# Nanobody variants against plasmid maintenance system killer

We began with a nanobody that sat against the helices of its target, the plasmid maintenance system killer protein from Pseudomonadota, with CDR3 supplying most of the interface. Every structure and outcome here was computed rather than measured, with binding judged from predicted interfaces.

Starting nanobody: EVQLVESGGGVVQPGGSLRLSCAASGFTFEYSALKWYRQAAGIERELIASIGSFGRTNYVDSVKGRFTISRDNSENTMYLQMNSLRAEDTGLYYCTATDLLLFLLLTRRVQYWGQGTLVTVSS

Target: MNIHKNARLTPLRREEMALADLFQTGKTGKIDAKMHKRILVRLDRLEVSEKPEDMNMPGFDFHSLKGFNPTRYTVHVNGPWRITFEFDGNDAAQVDFEQYH

The predicted pose of the binder on its target:
């Protein structure tokens, strides 16, 4: 019984395509191998999170971003790079990997 | 095609042991977060154990010290070693996987589910 296969598909963005390329090939110039681990550690935590505050972990620099409805949150990865997200009930949504300004 | 196939369920006496396996294919297993759920009759599925892509484990209190989740990335297989089994451990056991790369690519968690393997603990 395949009771959870109906996930929504979203078109890839350029930064998301670079991330996919890095994880599959390890060759993109935007995201080096040391960032793999930092990204995966944060995604591991996000995957088990039921509310945004579960991402408030040491070293993540978790906080909300101003001016968004619904509220968006951020955690630091490396340099200017952050993982951003919102929550739809108990599930993370609109997950992105982007540069902080 | 993504597949998760559980095995190792069966009938066992209280105090006994079972080892469940979850064989995976069709996604990048090493970049996935993995979980075991169980469902007893008349009860909603419950998460009982999880293991992250770097091996960090978590358990619900009712199984701590009795169950051990593990993964073998070279065999694309997750395991659940169940010791000191009790009647309340009876149920259908499901493995699940979230491809963490797809989490970013699809902007939401996508969780794959196996079909389940039955564990019956009875005298």
């Amino acid at each position: 019984m395949n009771i959870h296969k109906n996930a929504r598909l979203t078109p890839l963005r350029r930064e998301e395509m670079a991330l996919a390329d890095l994880f599959q090939t390890g060759k993109t110039g935007k995201i080096d191998a040391k960032m793999h681990k930092r990204i995966l550690v944060r995604l591991d935590r996000l995957e088990v999170s039921e509310k945004p505050e579960d991402m408030n972990m040491p070293g993540f620099d978790f906080h909300s971003l101003k001016g968004f409805n619904p509220t968006r949150y951020t955690v630091h990865v490396n340099g200017p790079w952050r993982i951003t997200f919102e929550f739809d009930g108990n599930d993370a949504a609109q997950v992105d990997f982007e540069q902080y300004h | 095609e993504v597949q998760l196939v559980e095995s190792g369920g069966g009938v066992v006496q209280p105090g006994g042991s079972l080892r469940l396996s979850c064989a995976a294919s069709g996604f990048t297993f090493e970049y996935s977060a993995l979980k075991w759920y169980r469902q007893a009759a008349g009860i909603e599925r419950e998460l009982i154990a999880s293991i992250g892509s770097f091996g960090r484990t978590n358990y619900v209190d009712s199984v701590k010290g009795r169950f051990t989740i593990s993964r073998d990335n070279s065999e694309n297989t997750m395991y659940l070693q169940m010791n000191s089994l009790r009647a309340e451990d009876t149920g259908l056991y499901y493995c699940t996987a979230t491809d963490l790369l797809l989490f970013l690519l699809l902007t939401r968690r996508v969780q794959y589910w196996g079909q389940g393997t039955l564990v019956t603990v009875s005298s």

Numbering runs sequentially along each chain and follows no antibody scheme. In CDR3, L100, L101, F103, L104 and L105 covered a largely hydrophobic target surface, while T107 paired its backbone with that of target Q94 and V95. Alongside lay acidic anchor points: the target's D44 took hydrogen bonds from binder S53, and its E47 engaged binder K35, T98 and R109.

This design was the initial lead. Each step mutated the nanobody and was compared with the current lead, the best design up to that point.

## 1. S53N

We start in CDR2, where S53N replaced a serine that hydrogen-bonded to target D44 through both backbone and side chain. Predicted binding was weaker, and the serine stayed. Asparagine kept the backbone bond and rested against D44, but the side-chain bond disappeared. Its longer amide was probably poorly placed to stand in for the hydroxyl.

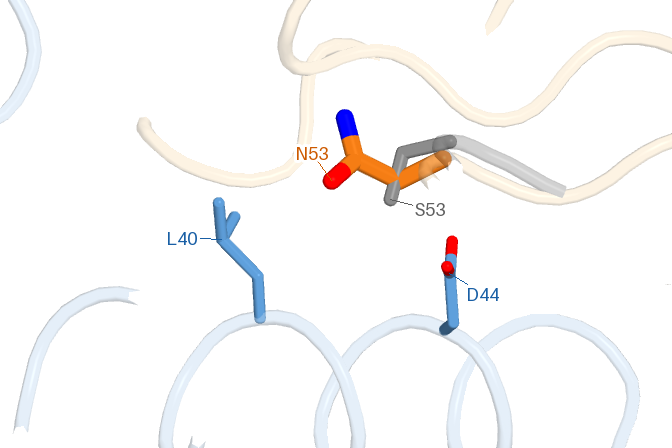
S53N beside target L40 and D44, with the old side chain gray, the new one orange and target residues blue. The close-ups each come from a single predicted structure, whose polar contacts are dashed; only those that persist from model to model count as bonds in the text.

## 2. S53T and F103L

Next, S53T altered the same partner of target D44, while F103L removed a ring lying against target L46, E47, A92 and V95. The pair ranked lower and was dropped. Threonine preserved the bonds to D44, but leucine reached only V95, and binder T107 lost its backbone pairing as the pose shifted. That suggests the missing ring mattered, although the mutations were not separated.

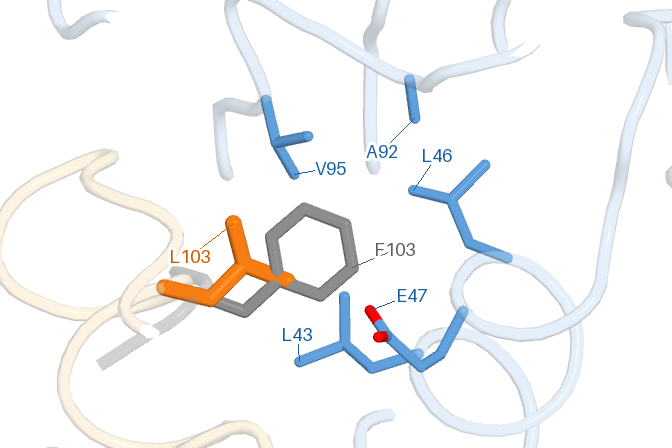
F103L with target L43, L46, E47, A92 and V95.

## 3. K35G and S53I

K35G removed a lysine that formed a salt bridge with target E47, and S53I removed the hydroxyl bonded to target D44. Together they were predicted to destabilize the complex greatly, so neither was kept. Glycine made no lasting contact. Isoleucine leaned on target L40 and D44, hydrogen-bonding only through its backbone, and the pose shifted. Loosening the hold on both acids at once is a plausible cause.

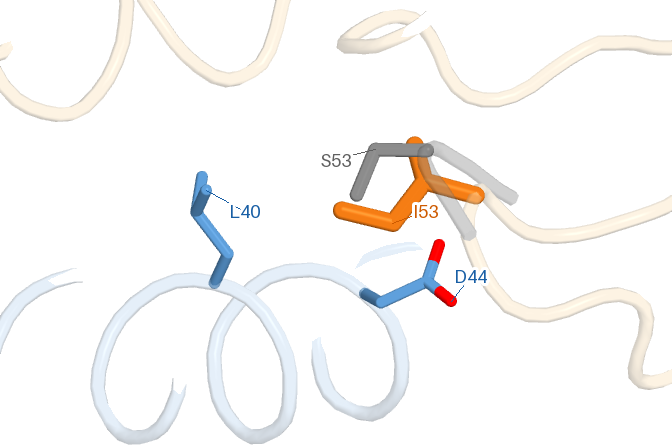
S53I next to target L40 and D44.

## 4. L100F

Now to CDR3, where L100F enlarged a leucine nestled among target L40, L43, D44 and E47. This was predicted to weaken binding, and the current lead stood. The ring met target F23, L43, L46 and E47 in a shifted pose that cost binder K35 its salt bridge and binder S53 its backbone bond. The extra bulk seems to have pushed these polar partners out of alignment.

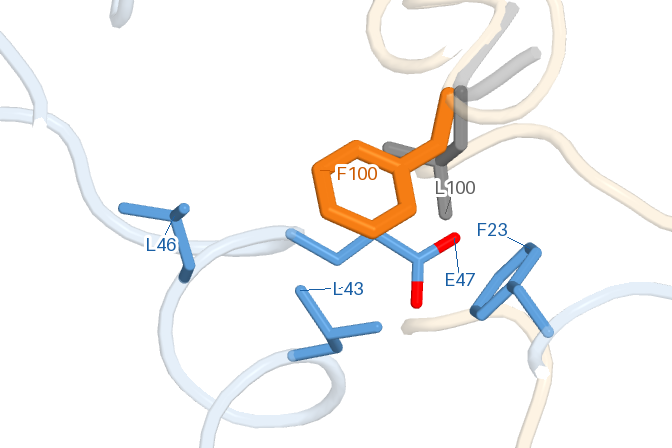
L100F with target F23, L43, L46 and E47, the old binder laid onto the new pose.

## 5. Y31F and F103L

Y31F took the hydroxyl off a CDR1 tyrosine touching target L40, and F103L again replaced the ring beside target L46, E47, A92 and V95. The variant ranked far lower and was set aside. F31 touched target F23 as well as L40, but L103 held only V95, and binder L100 slipped off target D44 and E47. Leucine may have underfilled the ring's site, though Y31F could share the responsibility.

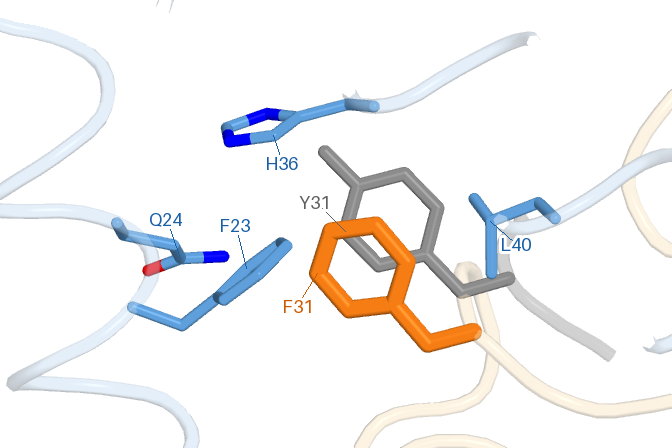
Y31F among target F23, Q24, H36 and L40.

## 6. L104N

L104N put an amide where leucine had contacted target L19, L43, D96 and F97. Predicted binding became far weaker, so leucine remained. The variant could not be placed reliably, leaving no new contacts to examine. A reasonable inference is that this mostly oily patch offered asparagine little in return for shedding its water.

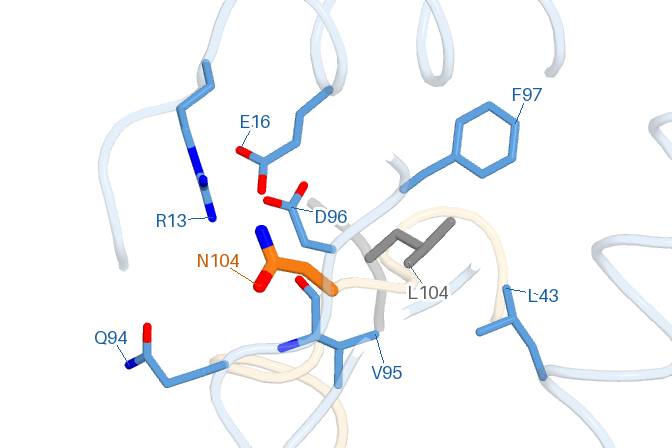
L104N laid onto the earlier design's pose, with target R13, E16, L43, Q94, V95, D96 and F97.

## 7. R109K

R109K exchanged one positive residue for another, at a position that formed salt bridges with target E47 and D91. The ranking was essentially unchanged, and the current lead kept its arginine. In a shifted pose, lysine still paired with E47 and also hydrogen-bonded to its backbone, but no longer bridged to D91. Either cation apparently served, provided it reached E47.

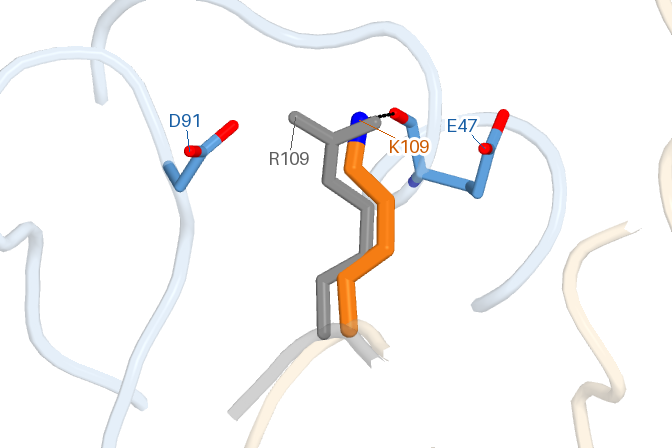
R109K with target E47 and D91.

## 8. L100R

L100R brought a positive charge to the leucine's seat among target L40, L43, D44 and E47. It was predicted to weaken binding sharply and went no further. Despite the nearby acids, arginine bonded to the backbone of target F23 and Q24. The binder moved, losing its K35 salt bridge and S53 side-chain bond. As with phenylalanine, a larger residue seemed incompatible with the original seating.

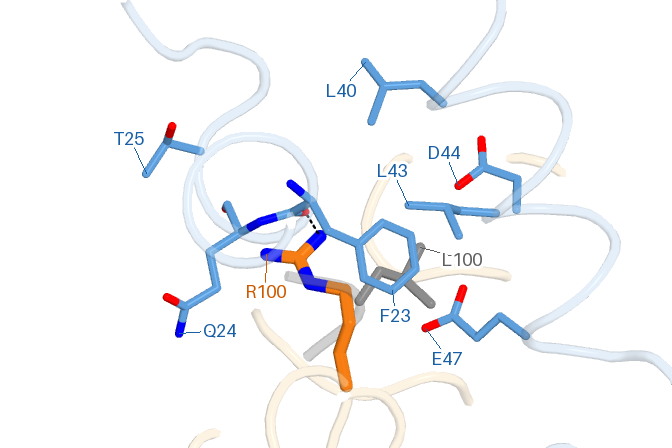
L100R with target F23, Q24, T25, L40, L43, D44 and E47.

## 9. G52Q and F54L

Back in CDR2, G52Q added a side chain where glycine had only grazed target D44, and F54L replaced a ring resting on target K37, L40 and V41. Predicted binding was stronger, and this variant became the current lead.

Glutamine settled against D44, while leucine kept the ring's partners. As the pose adjusted, binder F103 gained target L43, though binder L104 lost target D96 and binder R109 lost its bridge to target D91. A closer fit along the helix may explain the gain, but neither mutation can be credited alone.

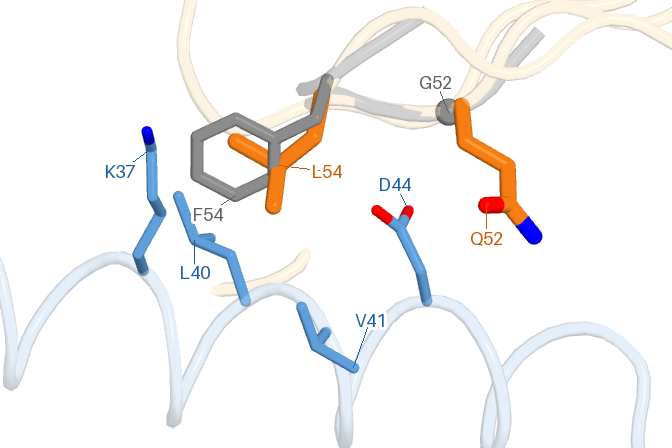
G52Q and F54L beside target K37, L40, V41 and D44.

## 10. L106Y and Q111H

On that new background, L106Y changed a leucine that brushed target A7 and L9, and Q111H changed a glutamine just within reach of target H4. The combination ranked lower and was discarded. Tyrosine found no steady partner, and histidine only skimmed target E47. Meanwhile, binder R109 traded its E47 salt bridge for bonds to the backbone of target L46 and S49, possibly a poor exchange.

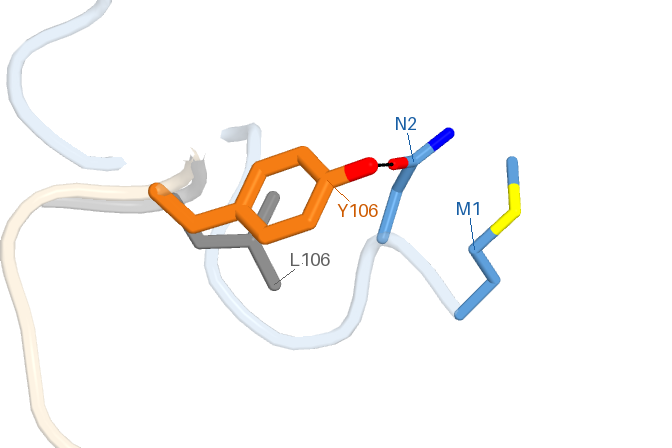
L106Y with target M1 and N2, the old binder laid onto the new pose.

## 11. Y112D

Y112D replaced a tyrosine at the end of CDR3 that had no persistent contact with the target. The mutation was predicted to destabilize the complex severely, and tyrosine was retained. Aspartate made no steady contact either, yet the nanobody adopted a different pose. Direct contacts do not explain this; perhaps the tyrosine supported the loop's shape.

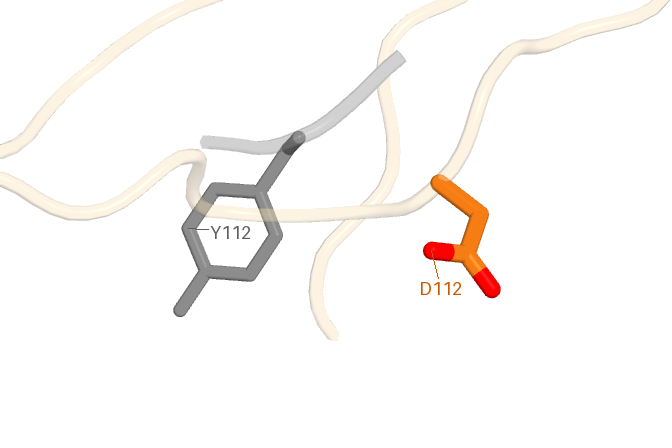
Y112D, with the old binder laid onto the new pose and no target residue close enough to draw.

## 12. L54P and F103V

L54P put proline in place of the leucine against target K37, L40 and V41, while F103V shrank the residue spanning target L43, L46, E47 and V95. Far weaker predicted binding ruled out the pair. No dependable pose emerged. Proline may have distorted CDR2, and valine may have left the ring's site underfilled, but we cannot apportion the effect.

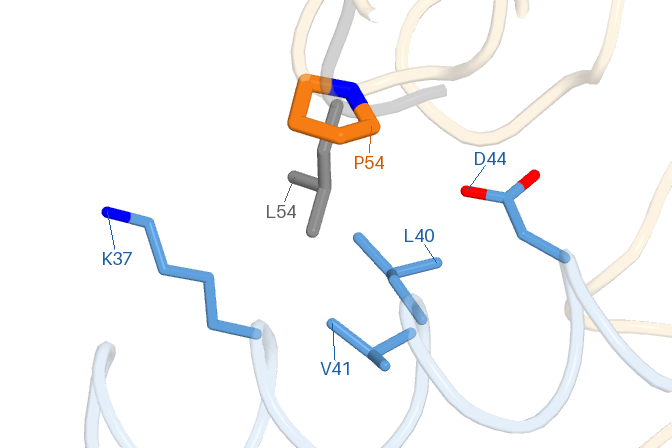
L54P laid onto the earlier design's pose, with target K37, L40, V41 and D44.

## 13. Q111Y

Q111Y revisited the glutamine that lightly touched target H4, this time alone. It ranked far below the current lead, which stayed in place. Tyrosine contacted target N2, but in the shifted pose binder L100 lost target D44 and binder F103 lost target L43. As in step 10, binder R109 gave up its salt bridge to target E47. A peripheral contact apparently came at the expense of central ones.

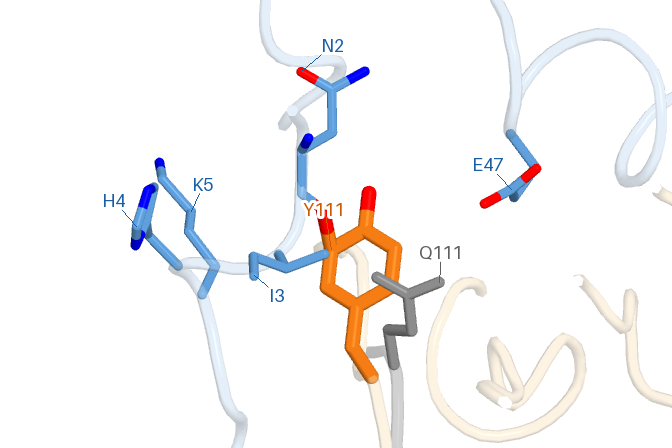
Q111Y with target N2, I3, H4, K5 and E47.

## 14. D99S

D99S removed a negative charge from a CDR3 position with no steady target partner. This was predicted to strengthen binding, and the mutation joined the current lead.

Serine hydrogen-bonded to target E16, and the pose shifted so that binder T28 also bonded to E16 and touched target A20. Binder F103 and L104 let go of target L43 and F97, respectively. The aspartate had probably repelled E16, whereas a small neutral donor let that helix approach.

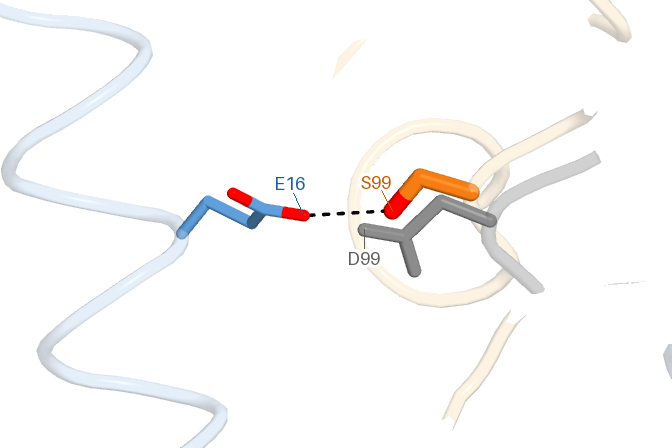
D99S beside target E16.

## 15. A33Y

In CDR1, A33Y placed a large ring where alanine had sat against target E47. Predicted binding was much weaker, so alanine stayed. Tyrosine touched both E47 and target V48, while binder T28 lost its side-chain bond to target E16. Those modest changes hardly explain so large a drop, though crowding around E47 is one possibility.

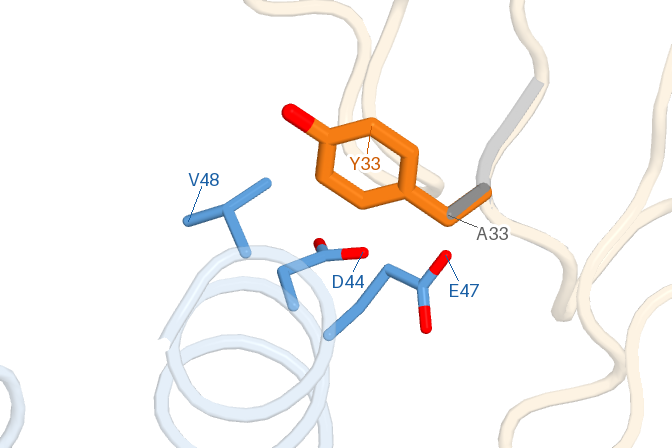
A33Y with target D44, E47 and V48.

## 16. L102Q

L102Q substituted a polar amide for a CDR3 leucine lying against target L12 and E16. The variant ranked higher and took over as the current lead. Glutamine touched the same residues, so the contacts offer no clear explanation. It may simply have been a more suitable neighbor for the charged E16 while still covering L12.

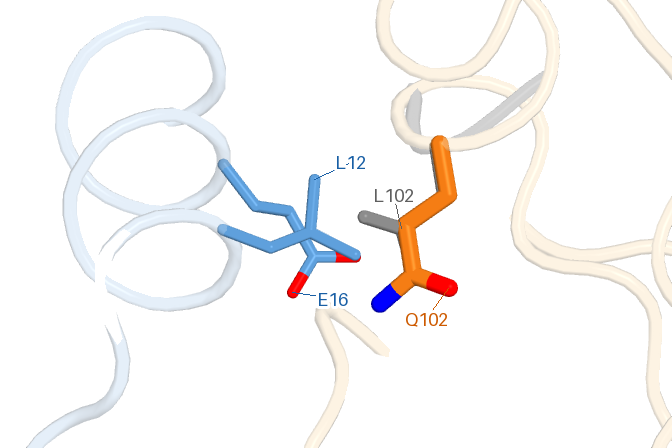
L102Q next to target L12 and E16.

## 17. L104I

L104I moved the branch point of a side chain that by now rested only on target L43. It was predicted to weaken binding and was not carried forward. Isoleucine kept L43 and reached target F97, but binder Y31 lost target F23, and binder T107 no longer nestled against target V95. Taken with the asparagine result, this suggests that shape mattered here as well as hydrophobicity.

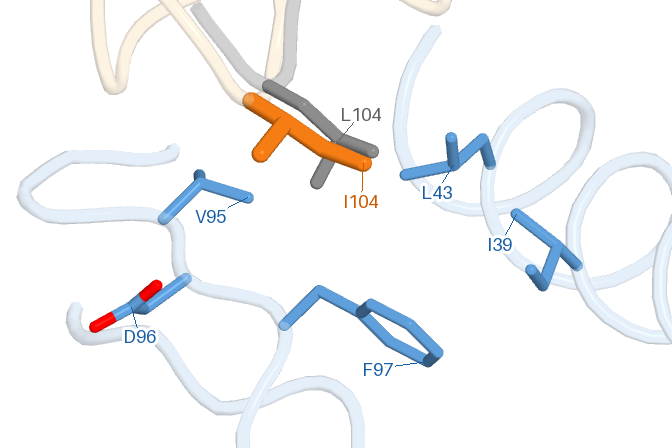
L104I among target I39, L43, V95, D96 and F97.

## 18. S53Y and L101M

S53Y enlarged the serine bonded to target D44, and L101M replaced a leucine contacting target E16, L19, A20 and F23. The pair ranked far lower, leaving the current lead unchanged. There was no trustworthy pose to inspect. Tyrosine was plausibly too large for the serine's site, in keeping with the other variants there, but methionine's contribution remains unknown.

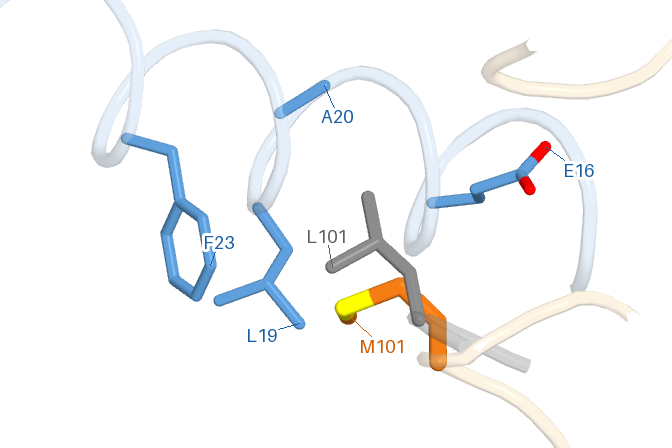
L101M laid onto the earlier design's pose, with target E16, L19, A20 and F23.

## The best design and what the target favors

The best design overall came from step 16 and carried G52Q, F54L, D99S and L102Q. Its predicted binding was far stronger than that of the start, and its interface was modelled with confidence.

Final nanobody: EVQLVESGGGVVQPGGSLRLSCAASGFTFEYSALKWYRQAAGIERELIASIQSLGRTNYVDSVKGRFTISRDNSENTMYLQMNSLRAEDTGLYYCTATSLLQFLLLTRRVQYWGQGTLVTVSS

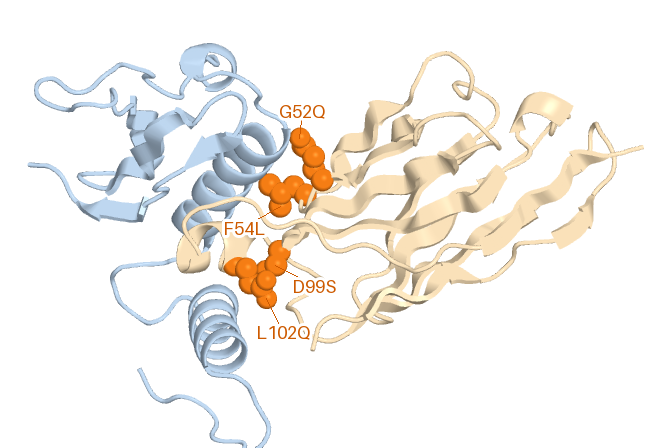
The whole final complex, with the target pale blue, the binder pale orange and side chains that differ from the start as orange spheres.

So what does this target want? The predictions favored a closely fitted hydrophobic CDR3: binder L100 against target L40 and L43, binder L101 over target L19, A20 and F23, and binder L104 on target L43. They also favored designs retaining binder F103 between target L46 and V95, though it was never mutated alone. Next to it, binder T107 paired with the backbone of target Q94 and V95.

Around that core, the predictions favored suitable partners for the target's acids. For E47, that meant positive side chains at binder positions 35 and 109, with a small residue at 33. For D44, it meant serine at binder position 53, flanked by the Q52 and L54 combination. Near E16, it meant neutral polar residues, serine at binder position 99 and glutamine at 102.

The changes to avoid, by these predictions, were extra bulk at binder positions 33, 53 and 100, a polar or beta-branched residue at 104, an acid at 99 or 112, and a ring at 111. New contacts at the rim generally did not pay when they displaced a salt bridge to the target's E47.